The target was a MoaD/ThiS family protein from Flavobacterium.

Target sequence: MEINLLAFGQIAEITGKSTWKISEVEDTNALIQKLEEEFPALVKMKYSIAVNKKVVQTNTIISDKDTIALLPPFSGG

Starting nanobody, numbered sequentially along the chain: QVKLEESGGGLVQAGGSLRLSCAASERSAMRNAIAWFRQAPGAEREFVAVIGGRSGSTYYADSVKGRFTISRDNAKVTVYLQMNNLKREDTAVYFCAVLDPRLYETGLERFGYWGQGTQVTVSS

Here is the predicted structure of the unmutated complex.
């Protein structure tokens, strides 16, 4: 299982990359944990997660080849 | 049910050192990020340092970087905060907390299990 990640704004500055792939992530909670273990500066940051262009408000299952965007808190409308 | 117990606080002179310990009741807590926070009287609780559960990666608040070191001993199920070159501004109650991976949150609200705190007082 492999998913596409997009990072924007301050998040991309922390990760050092704006797009990459990761694997072995079952849901958005697991994604957050994996990201913050790799990039611990994210632990204190608020950000939103969009799964296939929809911002999710609860823990959401991630499927193979999903595209996930990590959005800073003040992304414009 | 995870319980956390801080110890090692006390009174120390500026420039001195202390090591805080955070003992977890369950080994499973060590699979999640564990962080230290502090709260001075009349202030909001602030982030101090975090260590990742799997990676062991660390991150520090700017105010303590270079002076504080977070570490863990998986055999003792304990996370430590070594505090060197202490300043009066470091005076606070220090708390350890464990990330709750079941919460869908970003930011510091995801720390769902907290110890009772240990007082650190830095005198001049």

All structures and binding effects described here came from computation, and none was measured.

## Mutant 1: T106->M

The replacement T106->M in the nanobody's CDR3 was predicted to weaken binding relative to the starting design, which served as the first template. T106 had rested against target loop residues K46 and Y47, with hydrogen bonds from its backbone to K46 and from its side chain to the backbone of Y47. The mutant could not be placed on the target with confidence. Methionine is longer and has no hydroxyl, so it probably suited this close, polar fit poorly.

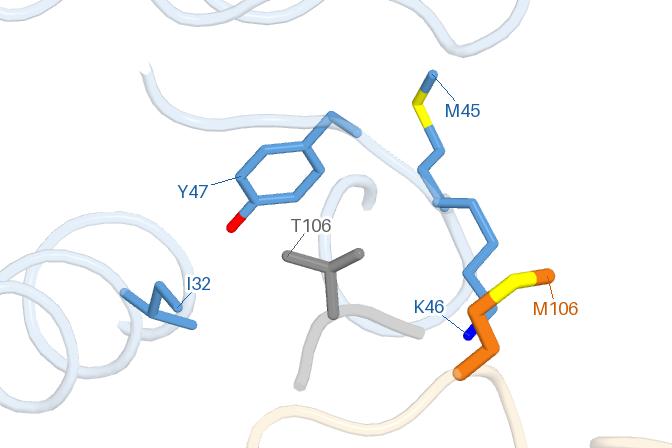
T106->M overlaid on the template's pose near target I32, M45, K46 and Y47, with the old side chain in gray, the new one in orange and target residues in blue. Throughout, dashed lines are the polar contacts of just the one model drawn; the description keeps to bonds found in a majority of the models.

## Mutant 2: L103->H

With L103->H in CDR3, the mutant scored below the template. The leucine had only grazed target N29, and the histidine version had no reliable pose. So small a contact did not explain the loss, though the leucine may have helped shape the loop between its interacting neighbors, R102 and Y104.

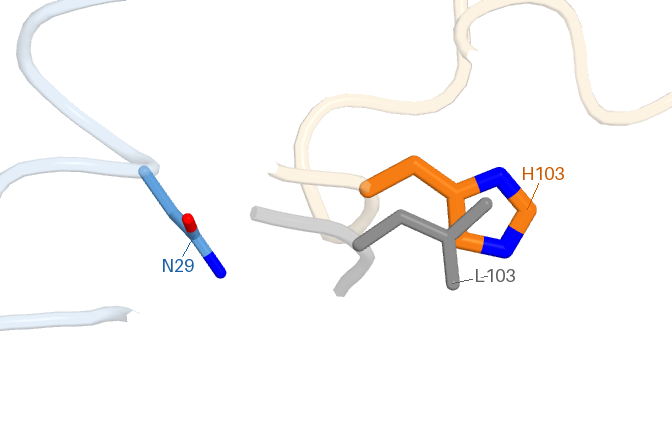
L103->H beside target N29.

## Mutant 3: E109->Y

The calculation disfavored E109->Y, also in CDR3. The glutamate had formed a salt bridge with target K46, which a neutral tyrosine cannot reproduce. Losing that charge pair was a plausible cause, but the mutant's position on the target was too uncertain to show what the ring did.

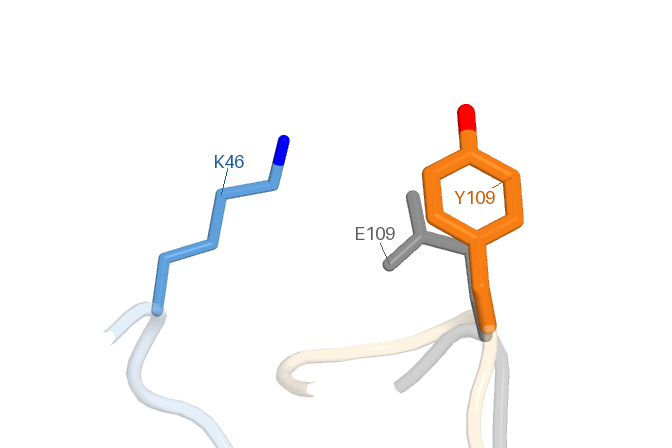
E109->Y beside target K46.

## Mutant 4: Y59->L

The CDR2 mutant Y59->L was expected to be a weaker binder. Y59 had lain across P40, A41 and K44 on a helical stretch of the target, and no dependable pose emerged with leucine. Although still hydrophobic, leucine is shorter and branched, and it probably could not cover this patch as a flat ring did.

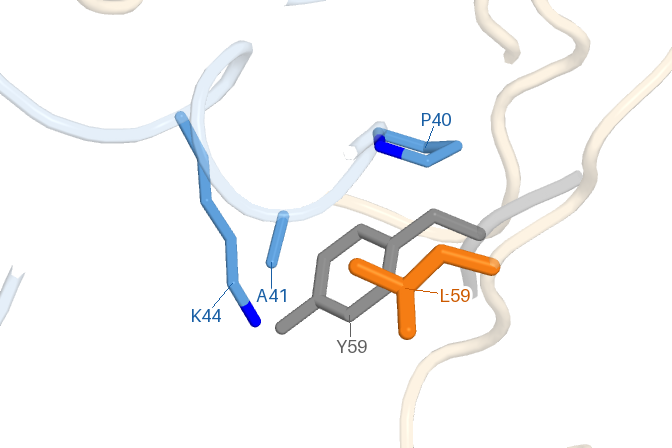
Y59->L with target P40, A41 and K44.

## Mutant 5: Y59->R

Y59->R, at the same position, scored below the template and left the binding arrangement uncertain. Arginine has the reach that leucine lacks, but it is flexible and would bring a positive charge toward target K44. Together, the two replacements suggested that the patch preferred a broad aromatic surface, and the tyrosine stayed.

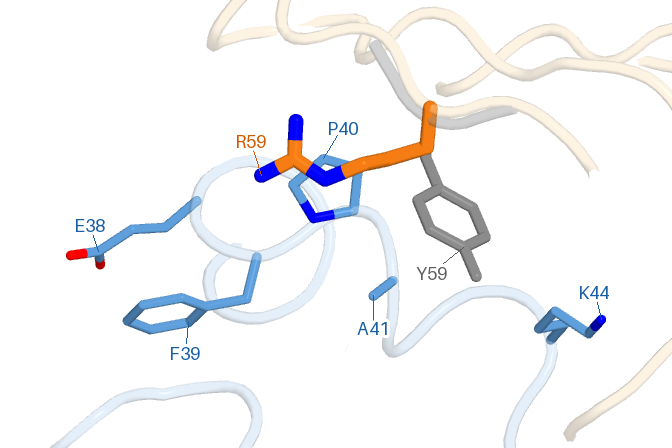
Y59->R overlaid on the template's pose near target P40, A41 and K44.

## Mutant 6: S55->N

Predicted binding was about the same after S55->N in CDR2. Like the serine, the asparagine touched target E37 and hydrogen-bonded to its backbone, while nearby S57 of the nanobody lost its contact with target P40. One small polar side chain apparently stood in for another, and the template kept its serine.

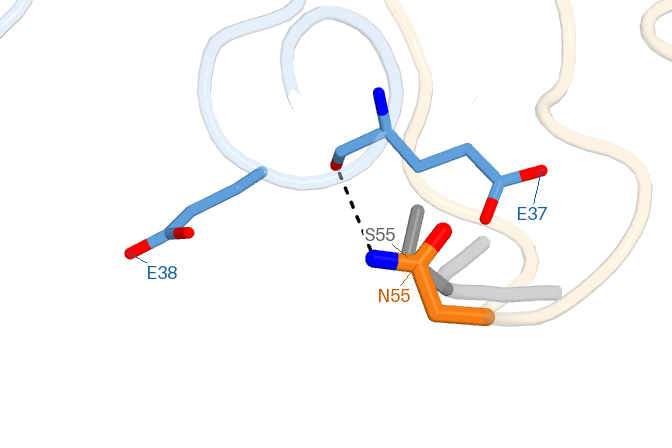
S55->N with target E37 and E38.

## Mutant 7: R54->N

The CDR2 replacement R54->N scored level with the template and was not adopted. The hydrogen bond to target E37 came from the nanobody's backbone and survived the change. Arginine's packing against E37 disappeared, while nanobody framework residue F47 came into contact with target K44. The long, charged side chain therefore seemed dispensable.

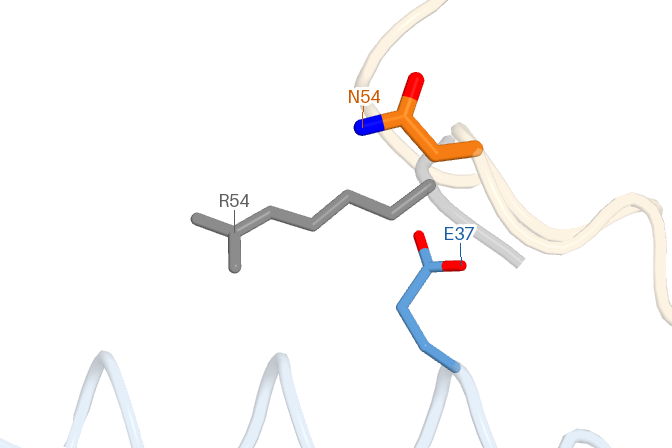
R54->N beside target E37.

## Mutant 8: S57->R

S57->R in CDR2 was predicted to strengthen binding. The serine had hydrogen-bonded to the backbone of target E37 and touched P40. Arginine gave up that bond, but lay along both E38 and P40 and formed a salt bridge with E38. Elsewhere, nanobody F47 gained contact with target K44, and the backbone of nanobody R31 lost its hydrogen bond to target Q33. The gain most likely came from a long, positive side chain reaching an acidic residue that serine had left unpaired. This mutant became the template.

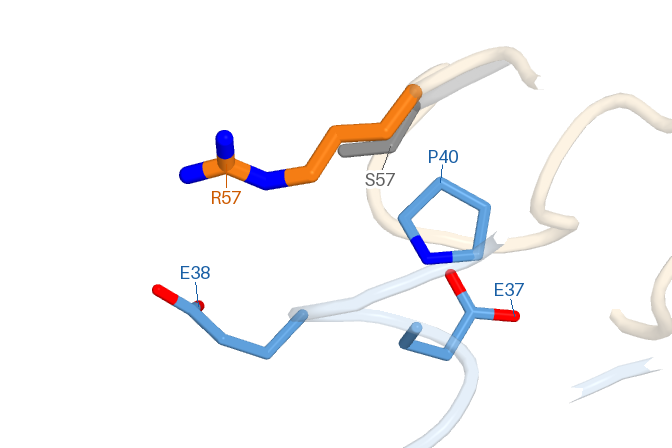
S57->R with target E37, E38 and P40.

## Mutant 9: L108->R

Made on the new template, the CDR3 mutant L108->R was expected to be a much weaker binder. The leucine had packed against target K44, whose side chain offers a hydrocarbon stem beneath its charged tip. The arginine version yielded no trustworthy pose. It probably exchanged a favorable nonpolar contact for repulsion between positive charges.

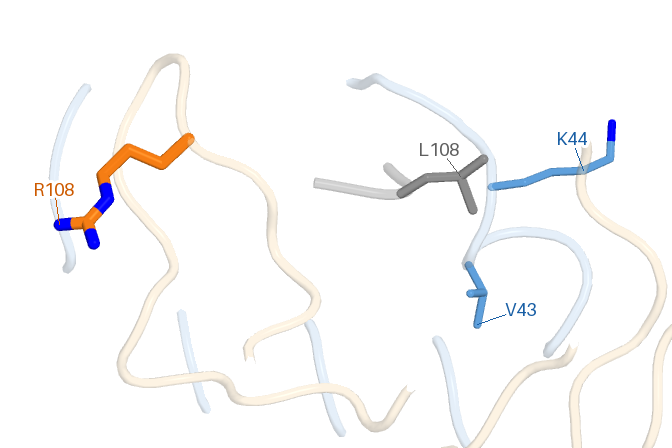
L108->R overlaid on the template's pose near target V43 and K44.

## Mutant 10: S55->T

The calculation favored S55->T in CDR2, and it was carried forward alongside R57. In the template, S55 was already held against target E37 by hydrogen bonds involving the backbones and side chains of both residues. Threonine preserved all of this. Nanobody R54 gained packing against E37, while nanobody T106 lost contact with target I32.

The unchanged contacts at position 55 did not account for the gain. Threonine keeps the hydroxyl and adds a branching methyl group, so it may have steadied the loop in a way that serine and asparagine did not.

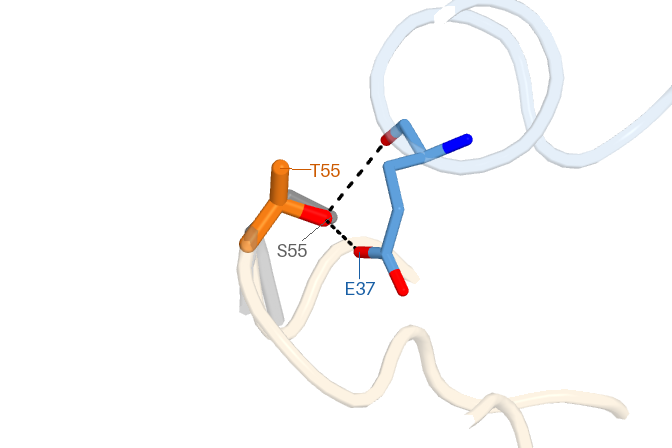
S55->T beside target E37.

## Mutant 11: G52->F

G52->F in CDR2 scored far below the template. Glycine had made only marginal contact with target E37, whereas phenylalanine pressed against E36, E37, P40 and V43. Meanwhile, the hydrogen bonds from nanobody N32 to target Q33 and from nanobody G53 to target E37 were lost, as was the packing of nanobody V50 on target V43. The ring appeared to wedge the surfaces apart, costing more than its new contacts supplied.

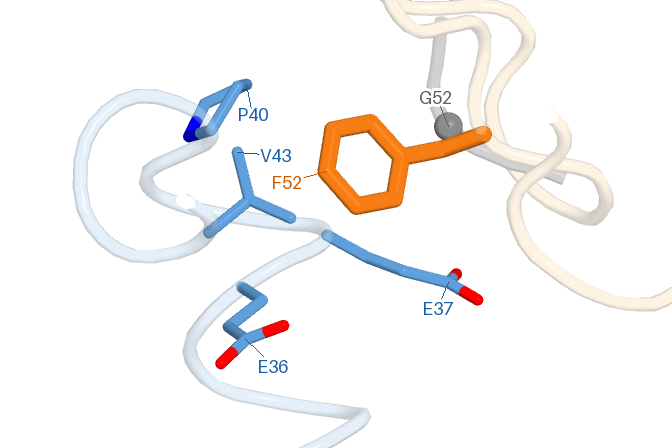
G52->F with target E36, E37, P40 and V43.

## Mutant 12: R102->L

The calculation was essentially indifferent to R102->L in CDR3. This position hydrogen-bonded to target N29 through its backbone, and leucine did so just as arginine had. The side chain apparently contributed little to the interface, and the template remained as it was.

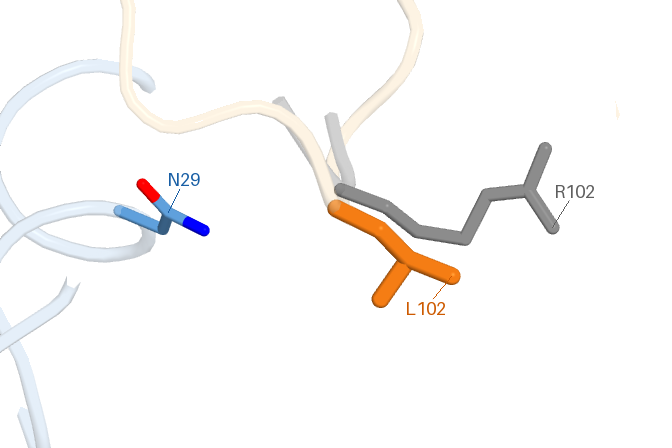
R102->L beside target N29.

## Mutant 13: G52->Q

G52->Q was predicted to weaken binding, though less severely than phenylalanine at this position. Where glycine had scarcely met the target, glutamine touched E36, E37 and P40 and hydrogen-bonded to the backbone of E36. These added contacts did not explain a loss. Since both a polar and an aromatic side chain fared worse, the CDR2 loop probably depended on glycine's small size or backbone freedom.

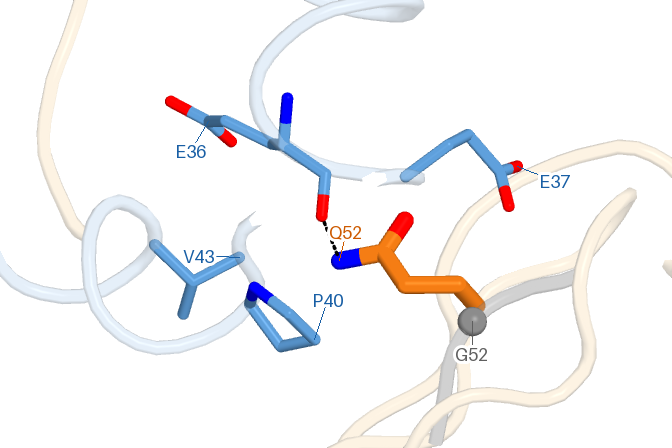
G52->Q with target E36, E37, P40 and V43.

## Mutant 14: R54->Y

The mutant carrying R54->Y was expected to bind about as well as the template and was not kept. Tyrosine retained the backbone hydrogen bond to target E37 and the packing against it, but dropped the hydrogen bond that arginine made to target Q33 in this template. As with asparagine earlier, the backbone at this CDR2 position seemed to matter more than the side chain.

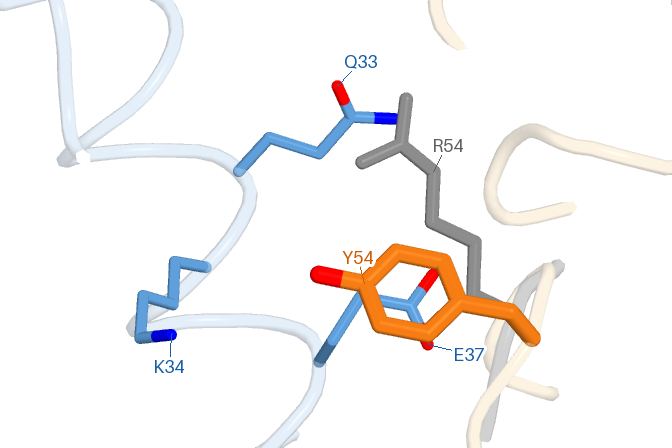
R54->Y with target Q33, K34 and E37.

## Mutant 15: G53->L

G53->L in CDR2 was strongly disfavored by the calculation. The glycine's backbone had hydrogen-bonded to target E37, and with leucine the complex could no longer be modelled with confidence. A backbone contact did not guarantee that a side chain could be changed freely. Leucine may have crowded the target helix or prevented a turn that glycine could adopt.

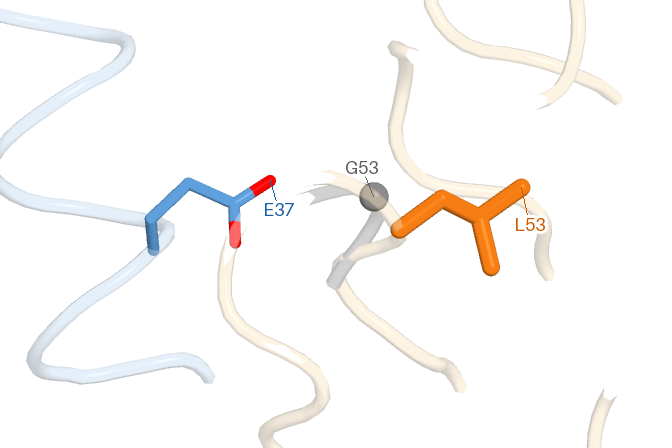
G53->L overlaid on the template's pose near target E37.

## Mutant 16: R57->K

R57->K made no appreciable difference to predicted binding. Lysine reproduced both the packing along target E38 and P40 and the salt bridge to E38. This suggested that length and positive charge were the useful features at this CDR2 position, with no special need for arginine's guanidinium group. The template retained R57.

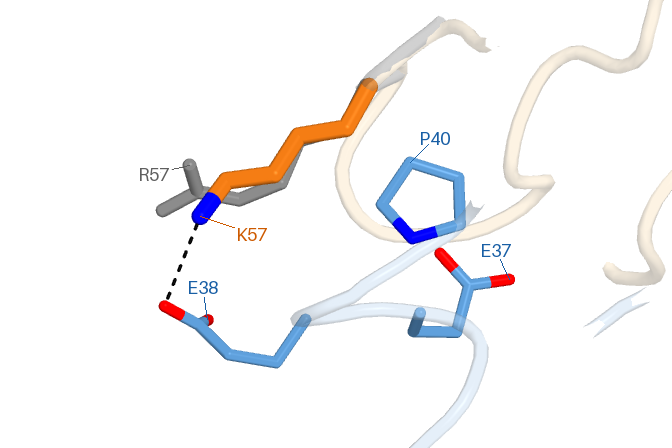
R57->K with target E37, E38 and P40.

## Mutant 17: L99->E

The CDR3 mutant L99->E was expected to be a stronger binder and became the template. Leucine had only brushed target E36. Glutamate placed a negative charge close to that acidic residue, normally an unfavorable arrangement, so its own contact did not explain the result. Farther along the loop, nanobody T106 regained its packing on target I32, and nanobody L108 formed a backbone-to-backbone hydrogen bond with target V43. The benefit may thus have been indirect, through a better seating of CDR3.

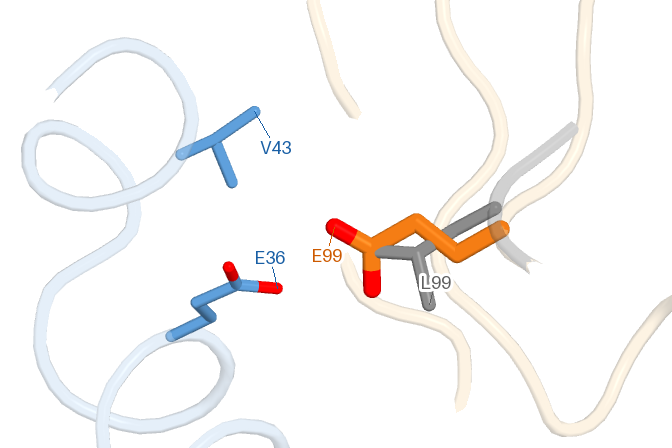
L99->E with target E36 and V43.

## Mutant 18: R57->E

Reversing the charge with R57->E was predicted to weaken binding sharply. Glutamate still touched target P40, but lost both the packing and the salt bridge with E38. The backbone hydrogen bond between nanobody L108 and target V43 also disappeared. With arginine and lysine scoring alike, serine lower and glutamate far below arginine, the series pointed to a need for positive charge opposite this acidic patch.

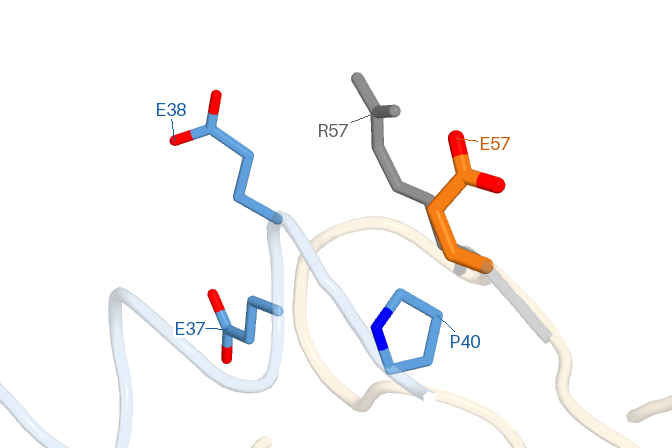
R57->E with target E37, E38 and P40.

## Final design and target preferences

The best design overall combined S55->T, S57->R and L99->E. It was expected to be a much stronger binder than the starting nanobody, and its interface was modelled with confidence.

Final sequence: QVKLEESGGGLVQAGGSLRLSCAASERSAMRNAIAWFRQAPGAEREFVAVIGGRTGRTYYADSVKGRFTISRDNAKVTVYLQMNNLKREDTAVYFCAVEDPRLYETGLERFGYWGQGTQVTVSS

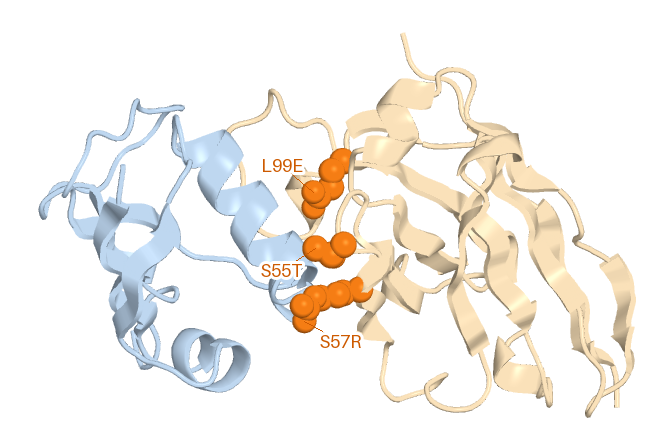
The final complex, with the target in pale blue, the nanobody in pale orange and the side chains that differ from the start as orange spheres.

In CDR2, the predictions favored a close fit around target E37 and E38: glycines at 52 and 53, threonine at 55, and arginine or lysine at 57. They also favored tyrosine at 59, over target P40, A41 and K44. Position 54, like 102 in CDR3, bonded through its backbone and tolerated the side chains tried.

In CDR3, the preferred residues were threonine at 106 against the target's K46 and Y47, leucine at 108 against V43 and K44, and leucine at 103. Glutamate was preferred over tyrosine at 109, although its salt bridge was absent from the final model, and over leucine at 99, for uncertain reasons. Other nanobody residues carried the interface but were never varied. Y104 packed on target T28, I32 and the loop from V56 to N59, E105 and R110 paired with target K46 and E36 respectively, V50 and F111 covered target V43, and R31 and N32 hydrogen-bonded to target Q33.

The predictions argued against adding bulk at the CDR2 glycines or at 106, giving up the ring at 59, putting a negative charge at 57 opposite target E38, and bringing arginine up to target K44.